Single-residue swaps in a minibinder designed against Cystatin-F

The target is Cystatin-F from Dipodomys, or possibly one domain of it: MWLAKVLLAFFCLASSTCGNLTPDFCSQVLNSDLKPEFPKLIRTNDAGVLKAARHSAQKFNNCTNDLFLFKEFRVSKALVQMQGLKYMLMLEVSRTTCKKNSSPPLDSCNFQTSPTLKWVLNCYSEVWDVPWLQSFEVPVLYCH

The starting design is a 64-residue minibinder: QEEKKELEEILEIMKEFLEFFLEALKNGSFFFNFDEKELKKHIFKFEKIVEIFKQFLKFQHEHQ

Structure prediction before any mutation:
Amino acid sequence: MWLAKVLLAFFCLASSTCGNLTPDFCSQVLNSDLKPEFPKLIRTNDAGVLKAARHSAQKFNNCTNDLFLFKEFRVSKALVQMQGLKYMLMLEVSRTTCKKNSSPPLDSCNFQTSPTLKWVLNCYSEVWDVPWLQSFEVPVLYCH
Amino acid sequence: QEEKKELEEILEIMKEFLEFFLEALKNGSFFFNFDEKELKKHIFKFEKIVEIFKQFLKFQHEHQ
Repeated sequence: MWLAKVLLAFFCLASSTCGNLTPDFCSQVLNSDLKPEFPKLIRTNDAGVLKAARHSAQKFNNCTNDLFLFKEFRVSKALVQMQGLKYMLMLEVSRTTCKKNSSPPLDSCNFQTSPTLKWVLNCYSEVWDVPWLQSFEVPVLYCH
Repeated sequence: QEEKKELEEILEIMKEFLEFFLEALKNGSFFFNFDEKELKKHIFKFEKIVEIFKQFLKFQHEHQ
């Protein structure tokens, strides 16, 4: 229901504006002007992607109250925008054996293997590289 | 040819992102740092990008 309503709104907007926007807008898109405004492919094992995945897991831990820390398990899809400053990730985060209240570094944490404690969540995140602060920000994260 | 293949791959990934988002809304997923206004902006931005790519690919198919 929600999806159908949103798609119909976009379709109607596109149809109603085709005459005014379509020739110039479509020509620019057809001429492969992808670089500044459109996402680009990036390898899921790229060093920047792996850093962004770690920060996504850190954000998950900061916003949840599980007994154990979660850690990035796998990045399944990755795109970049804004000339490499913005990452768009589909990833899995998985519960570790490290207790959250001891605050150990995630690099030292092994994943849970017990069937009763193992928990893997699928997440989407957007991660911004903020190089003037030498930090990453995670303004978008949702998991299920 | 190579650019068209890349655009199709990007479109497919963007559609997967949108589908995951919509499934997350339906199933009561964990959403962090979102109020409703920012969430609606996020939806609109993704759907606009996907629609533009769909029109671009549709146009190329019709003019092969």

All structures and outcomes described here are computed from a structural model, and none has been verified by measurement.

The first mutant carries F53L in helix 2 of the binder, where F53 lies against the target's loop residues F38 and P39. By the model, it is more likely to bind than the starting design. L53 touches only F38, but the binder's M14 now reaches P39, and its H42 gains a hydrogen bond to the target's E126. The smaller side chain may let the helices settle more closely onto the target. This mutant becomes the template, the best design so far, on which further swaps are made and against which they are judged.

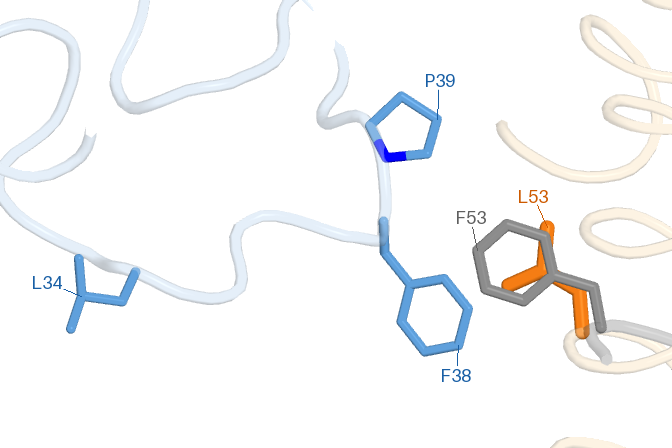
F53L beside the target's L34, F38 and P39, with the old side chain in gray, the new one in orange and target residues in blue. Each close-up shows one of several predicted models, with close polar atoms joined by dashes; the text counts only contacts that most of the models share.

E23K reverses a charge in helix 1, where the glutamate only grazes the target's C-terminal H144. The model rates this mutant more likely to bind. K23 forms a hydrogen bond to H144, so the long, amine-tipped side chain probably suits this end of the target better than an acid does. The template now carries both F53L and E23K.

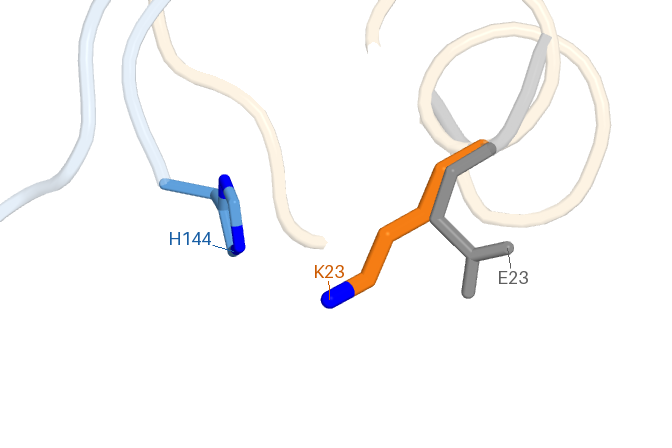
E23K and the target's H144, with the old binder laid onto the new pose.

K45H replaces a helix 2 lysine that donates a hydrogen bond to the backbone of the target's S32. Binding becomes less likely in the model. H45 rests against the target's P36 instead. Elsewhere, the binder's F34 gains contact with the target's Y142, while its E16 stops nestling against K77. Histidine is probably too short to reach the S32 backbone, and the new contacts do not appear to compensate. The template keeps K45.

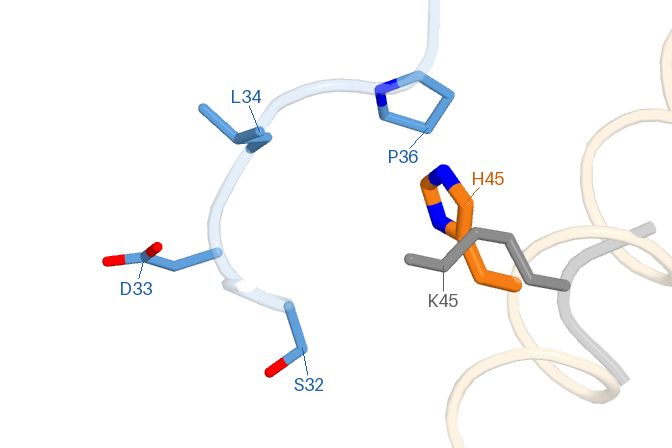
K45H near the target's S32, D33, L34 and P36.

In the loop between the binder's helices, N33G removes an asparagine that is hydrogen-bonded to the backbone of the target's L141. The result is less likely to bind, by the model. G33 merely brushes Q28, L141 and Y142 of the target, and the bond is gone. Glycine also makes a loop more flexible, which may add to the cost of losing this anchor. N33 is retained.

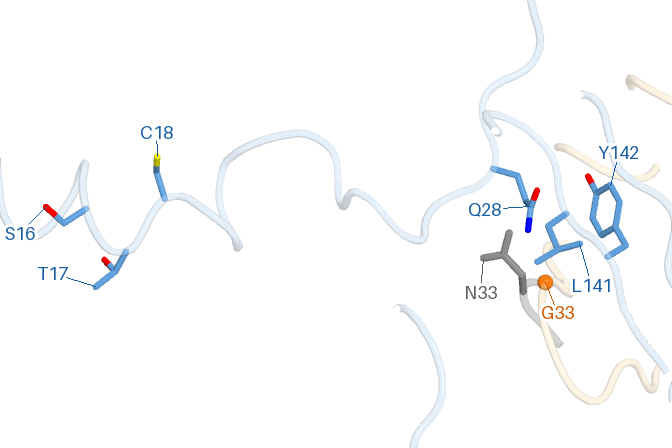
N33G among target residues that include Q28, L141 and Y142.

K37E reverses the charge of a helix 2 residue that has no lasting contact with the target. The model finds the mutant less likely to bind, and K37 stays. E37 does not engage the target either, so the contacts leave the result unexplained. One possibility is repulsion within the binder, since the neighboring E36 and E38 are also acidic.

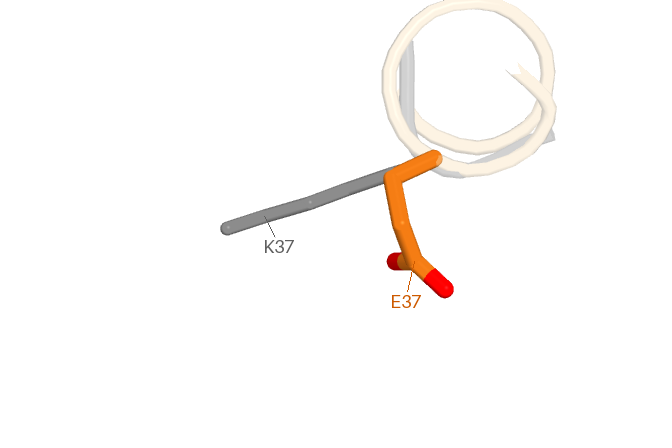
K37E, with no target residue close enough to be drawn.

A24T puts a branched, polar side chain into helix 1, in place of an alanine that stays clear of the target. By the model, this mutant is less likely to bind. T24 touches the target's Y142 and H144 and hydrogen-bonds to the latter, but the binder shifts its pose. Its S29 now meets H144 and its F30 meets W119 and L121, while E16, F21 and L39 lose their packing against the target's K77, Y124 and Y142, respectively. The extra bulk seems to trade established contacts for less useful ones, and the template keeps A24.

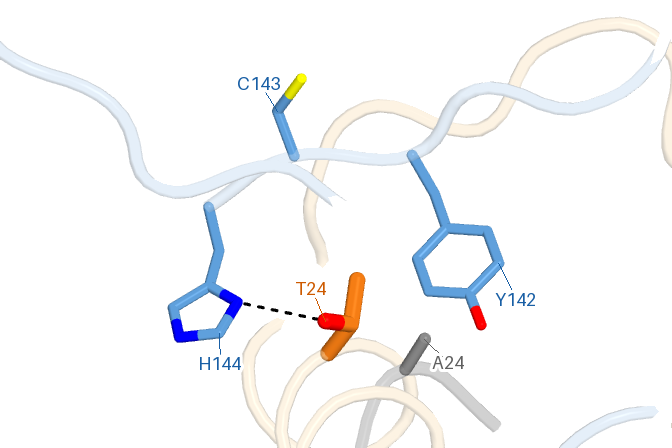
A24T with the target's Y142, C143 and H144, the old binder laid onto the new pose.

F31V shrinks a loop phenylalanine that lies over the target's C143 and H144. The prediction is that binding becomes less likely. V31 contacts F60, W119, L121 and C143 of the target and forms a main-chain hydrogen bond with C143, but it no longer covers H144. A broad aromatic ring may serve this site better than the added contacts do, although the contacts alone do not settle why. The swap is dropped.

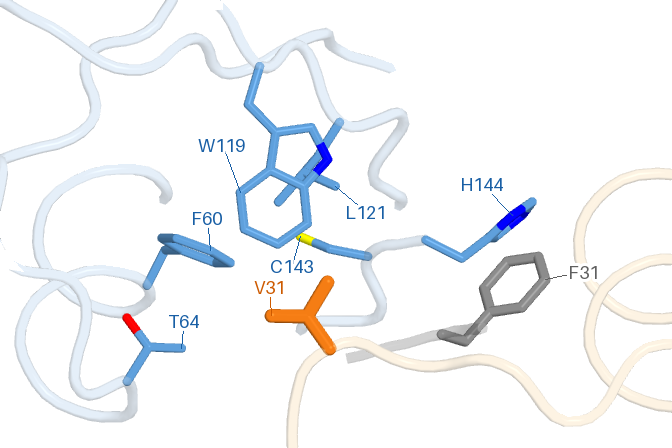
F31V near the target's F60, W119, L121, C143 and H144, with the old binder laid onto the new pose.

F32Y adds a hydroxyl to the adjacent loop residue. F32 sits among the target's helix residues F60 and C63, loop residue T64 and strand residues L141 and C143, and its backbone is hydrogen-bonded to that of C143. The mutant is less likely to bind, according to the model. Y32 keeps C63 and L141 and picks up K59, but loses F60, T64 and C143, along with the main-chain bond. This largely nonpolar site probably needs a close match to the shape of phenylalanine, which the hydroxyl spoils. F32 remains.

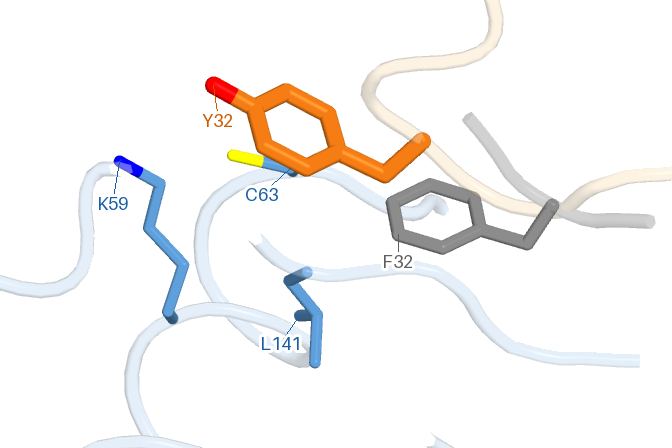
F32Y with the target's K59, C63 and L141, the old binder laid onto the new pose.

F20L alters a helix 1 residue whose ring spreads across the target's strand residues M90, N122, C123, Y124, Y142 and H144. The model makes this mutant far less likely to bind. L20 holds on to M90, Y124 and H144 but misses the rest, and the binder's H42 loses contact with the target's V140. Leucine is still hydrophobic, so the loss probably reflects the size and flat shape needed to cover this patch. The template keeps F20.

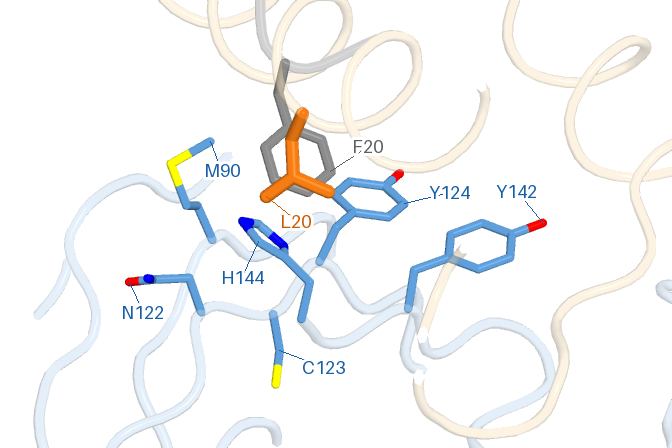
F20L against the target's M90, N122, C123, Y124, Y142 and H144.

Near the start of helix 1, E6I replaces a glutamate that leans on the target's L41. In the model, the mutant is less likely to bind. Although isoleucine might seem a natural partner for leucine, I6 makes no persistent contact with the target. The longer, flexible stem of glutamate probably reaches L41 where a side chain branched close to the backbone cannot. E6 is kept.

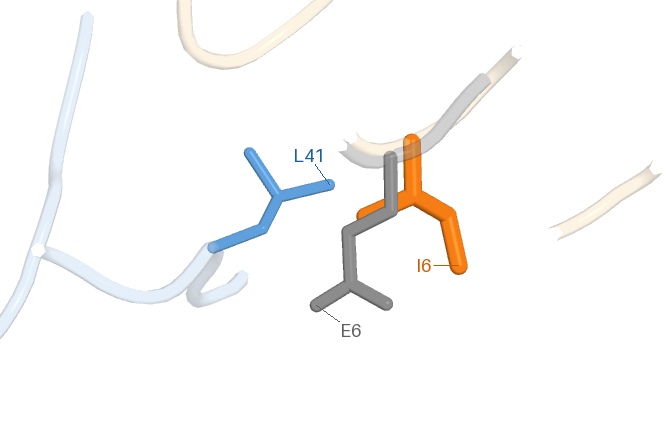
E6I beside the target's L41.

F32L puts an aliphatic side chain in place of the loop ring that contacts the target's F60, C63, T64, L141 and C143. Binding is less likely, by the model. L32 retains F60, C63 and L141 but, like tyrosine, loses T64, C143 and the main-chain hydrogen bond. The binder's E16 also eases off the target's K77. Leucine appears to underfill the site, again suggesting that exact shape holds the loop in place. The template is unchanged.

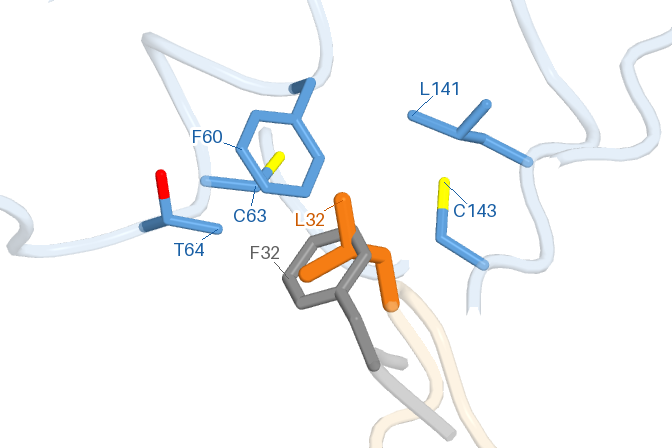
F32L among the target's F60, C63, T64, L141 and C143.

F31E introduces an acid where the template's loop phenylalanine covers the target's C143 and H144. The model judges it less likely to bind. E31 touches W119, L121 and H144 of the target and, like valine, gains a main-chain hydrogen bond with C143. A charge beside these nonpolar residues may be unfavorable, but the shared feature of both swaps is the missing ring, for which the new bond apparently does not make up. F31 stays.

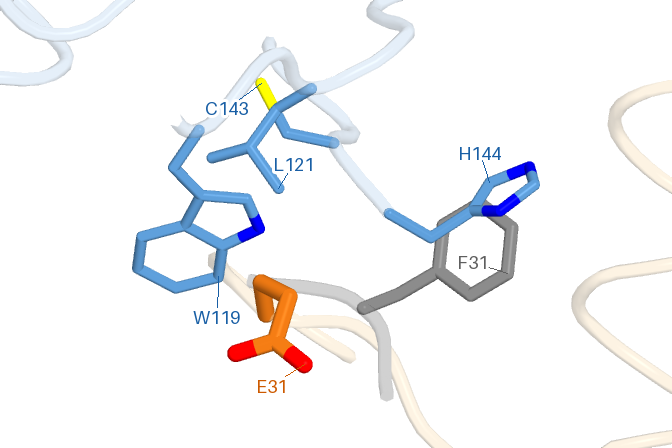
F31E near the target's W119, L121, C143 and H144, with the old binder laid onto the new pose.

F20P places proline within helix 1, at the phenylalanine that spans the target's M90, N122, C123, Y124, Y142 and H144. This mutant is predicted to be far less likely to bind. P20 only skims M90 and Y142. The binder's L39 also leaves the target's Y142, while its F56 gains contact with F38. As with leucine, losing the ring's coverage is the probable cause, and proline may distort the helix as well. The swap is not carried forward.

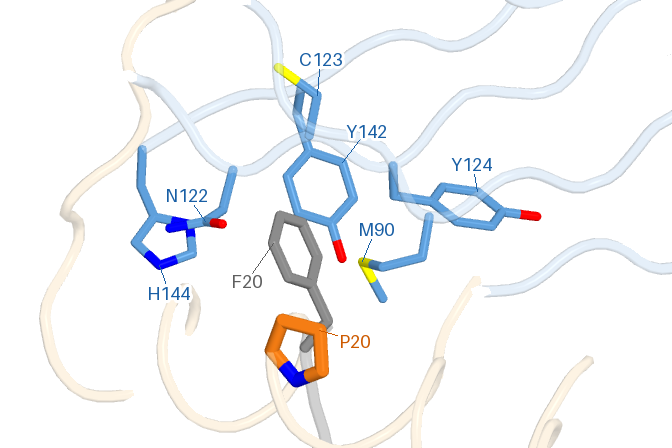
F20P facing the target's M90, N122, C123, Y124, Y142 and H144.

E16D shortens a helix 1 acid that lies alongside the target's K77 and forms a salt bridge with it. By the model, the mutant is less likely to bind. D16 keeps both the contact and the salt bridge, so the interface offers no clear explanation. Aspartate favors helices less than glutamate does, which may be the cost here. The template retains E16.

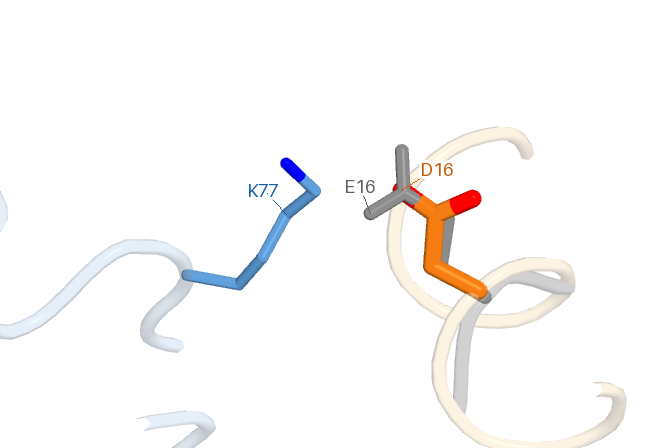
E16D beside the target's K77.

E38L makes a helix 2 position hydrophobic, replacing a glutamate that has only fleeting contact with the target's Y142. The mutant comes out of the model less likely to bind. L38 gets no better hold on Y142, and the binder's E16 loses its close fit against the target's K77. The swap probably exposes a nonpolar side chain without giving it a partner. E38 remains.

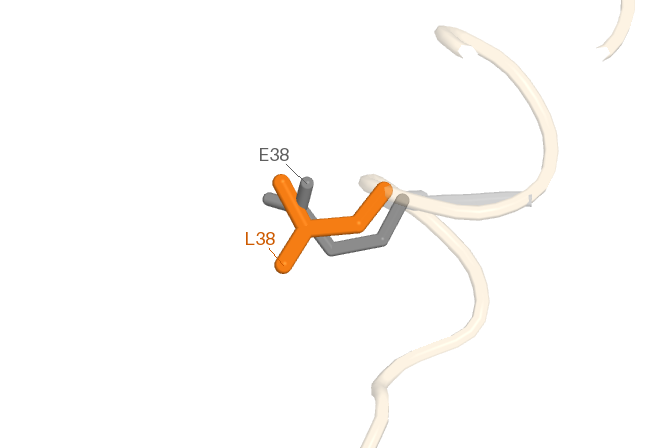
E38L, with the old binder laid onto the new pose and no target residue near enough to draw.

F32M puts a flexible, unbranched side chain at the loop position that nestles among the target's F60, C63, T64, L141 and C143. The model finds binding far less likely. M32 touches K59, C63 and L141, and gives up F60, T64, C143 and the main-chain hydrogen bond. Tyrosine, leucine and methionine all lose that bond, which suggests that the fit of phenylalanine positions the loop backbone. Methionine has the same partners as tyrosine, so contacts do not explain its larger penalty. F32 is kept.

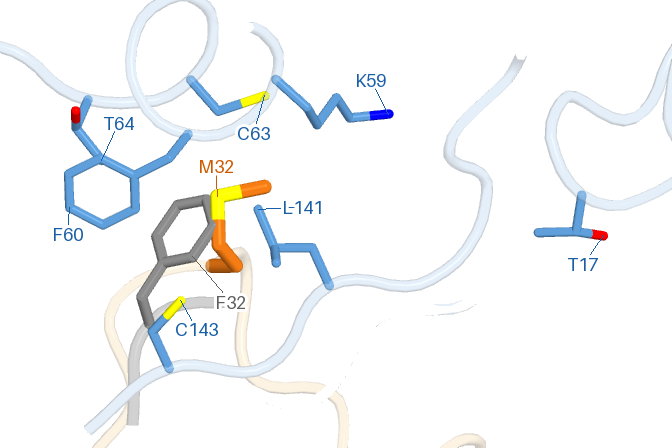
F32M among target residues that include K59, F60, C63, T64, L141 and C143.

M14A truncates a helix 1 methionine that bridges the target's P39 and L79. The mutant is less likely to bind, by the model. A14 falls short of the target, probably leaving a gap in this nonpolar patch. A new salt bridge between the binder's K45 and the target's E126 does not appear to offset the loss, and the template keeps M14.

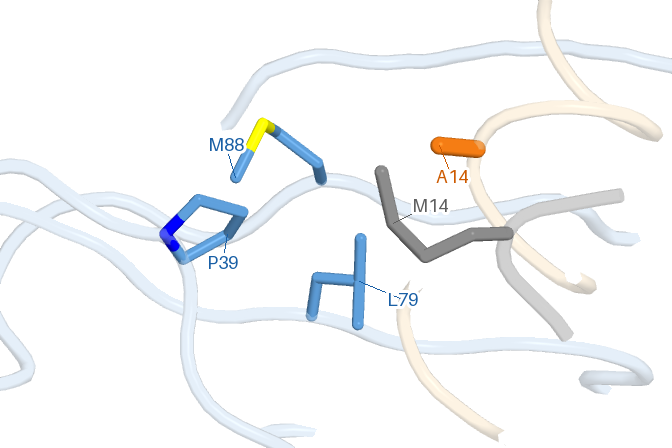
M14A near the target's P39, L79 and M88.

The best design overall carries F53L and E23K. By the model, it is far more likely to bind than the starting design, and its interface is predicted with confidence.

Its sequence is: QEEKKELEEILEIMKEFLEFFLKALKNGSFFFNFDEKELKKHIFKFEKIVEILKQFLKFQHEHQ

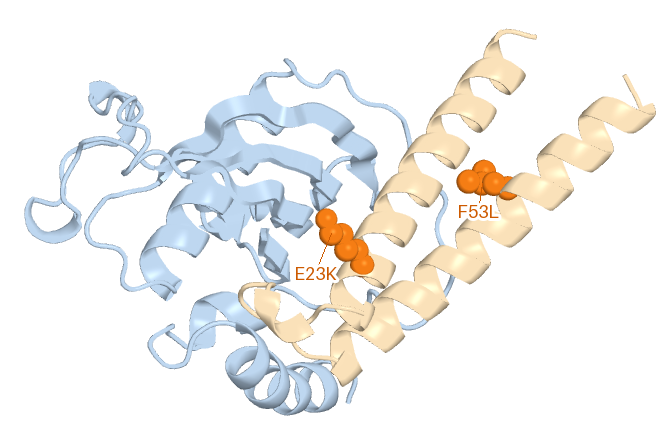
The final complex, with the target in pale blue, the binder in pale orange and the side chains that differ from the start as orange spheres.

Against this target, the predictions most strongly favor phenylalanine at binder positions 20 and 32. F20 covers the strand surface around the target's M90, Y124 and Y142, while F32 fits between F60, C63 and L141 and pairs its backbone with C143. The loop also does best with a ring at 31 and the hydrogen-bonding asparagine at 33. The binder's I10, I13, F17, F21, L39, H42 and F46 contribute further contact, though none is varied here.

Around this core, the predictions favor side chains with reach: methionine at 14 for the target's P39 and L79, glutamate at 6 and 16 for L41 and K77, and lysine at 23 and 45 for H144 and the S32 backbone. Leucine is preferred to phenylalanine at 53, perhaps indirectly, since it makes no firm target contact in the final design. The predictions argue against replacing the rings at 20, 31 and 32, even with other hydrophobic residues, and against added bulk at 24, an acid at 37 or leucine at 38. New contacts alone are a poor guide, because several mutants gain them and are still less likely to bind in the model.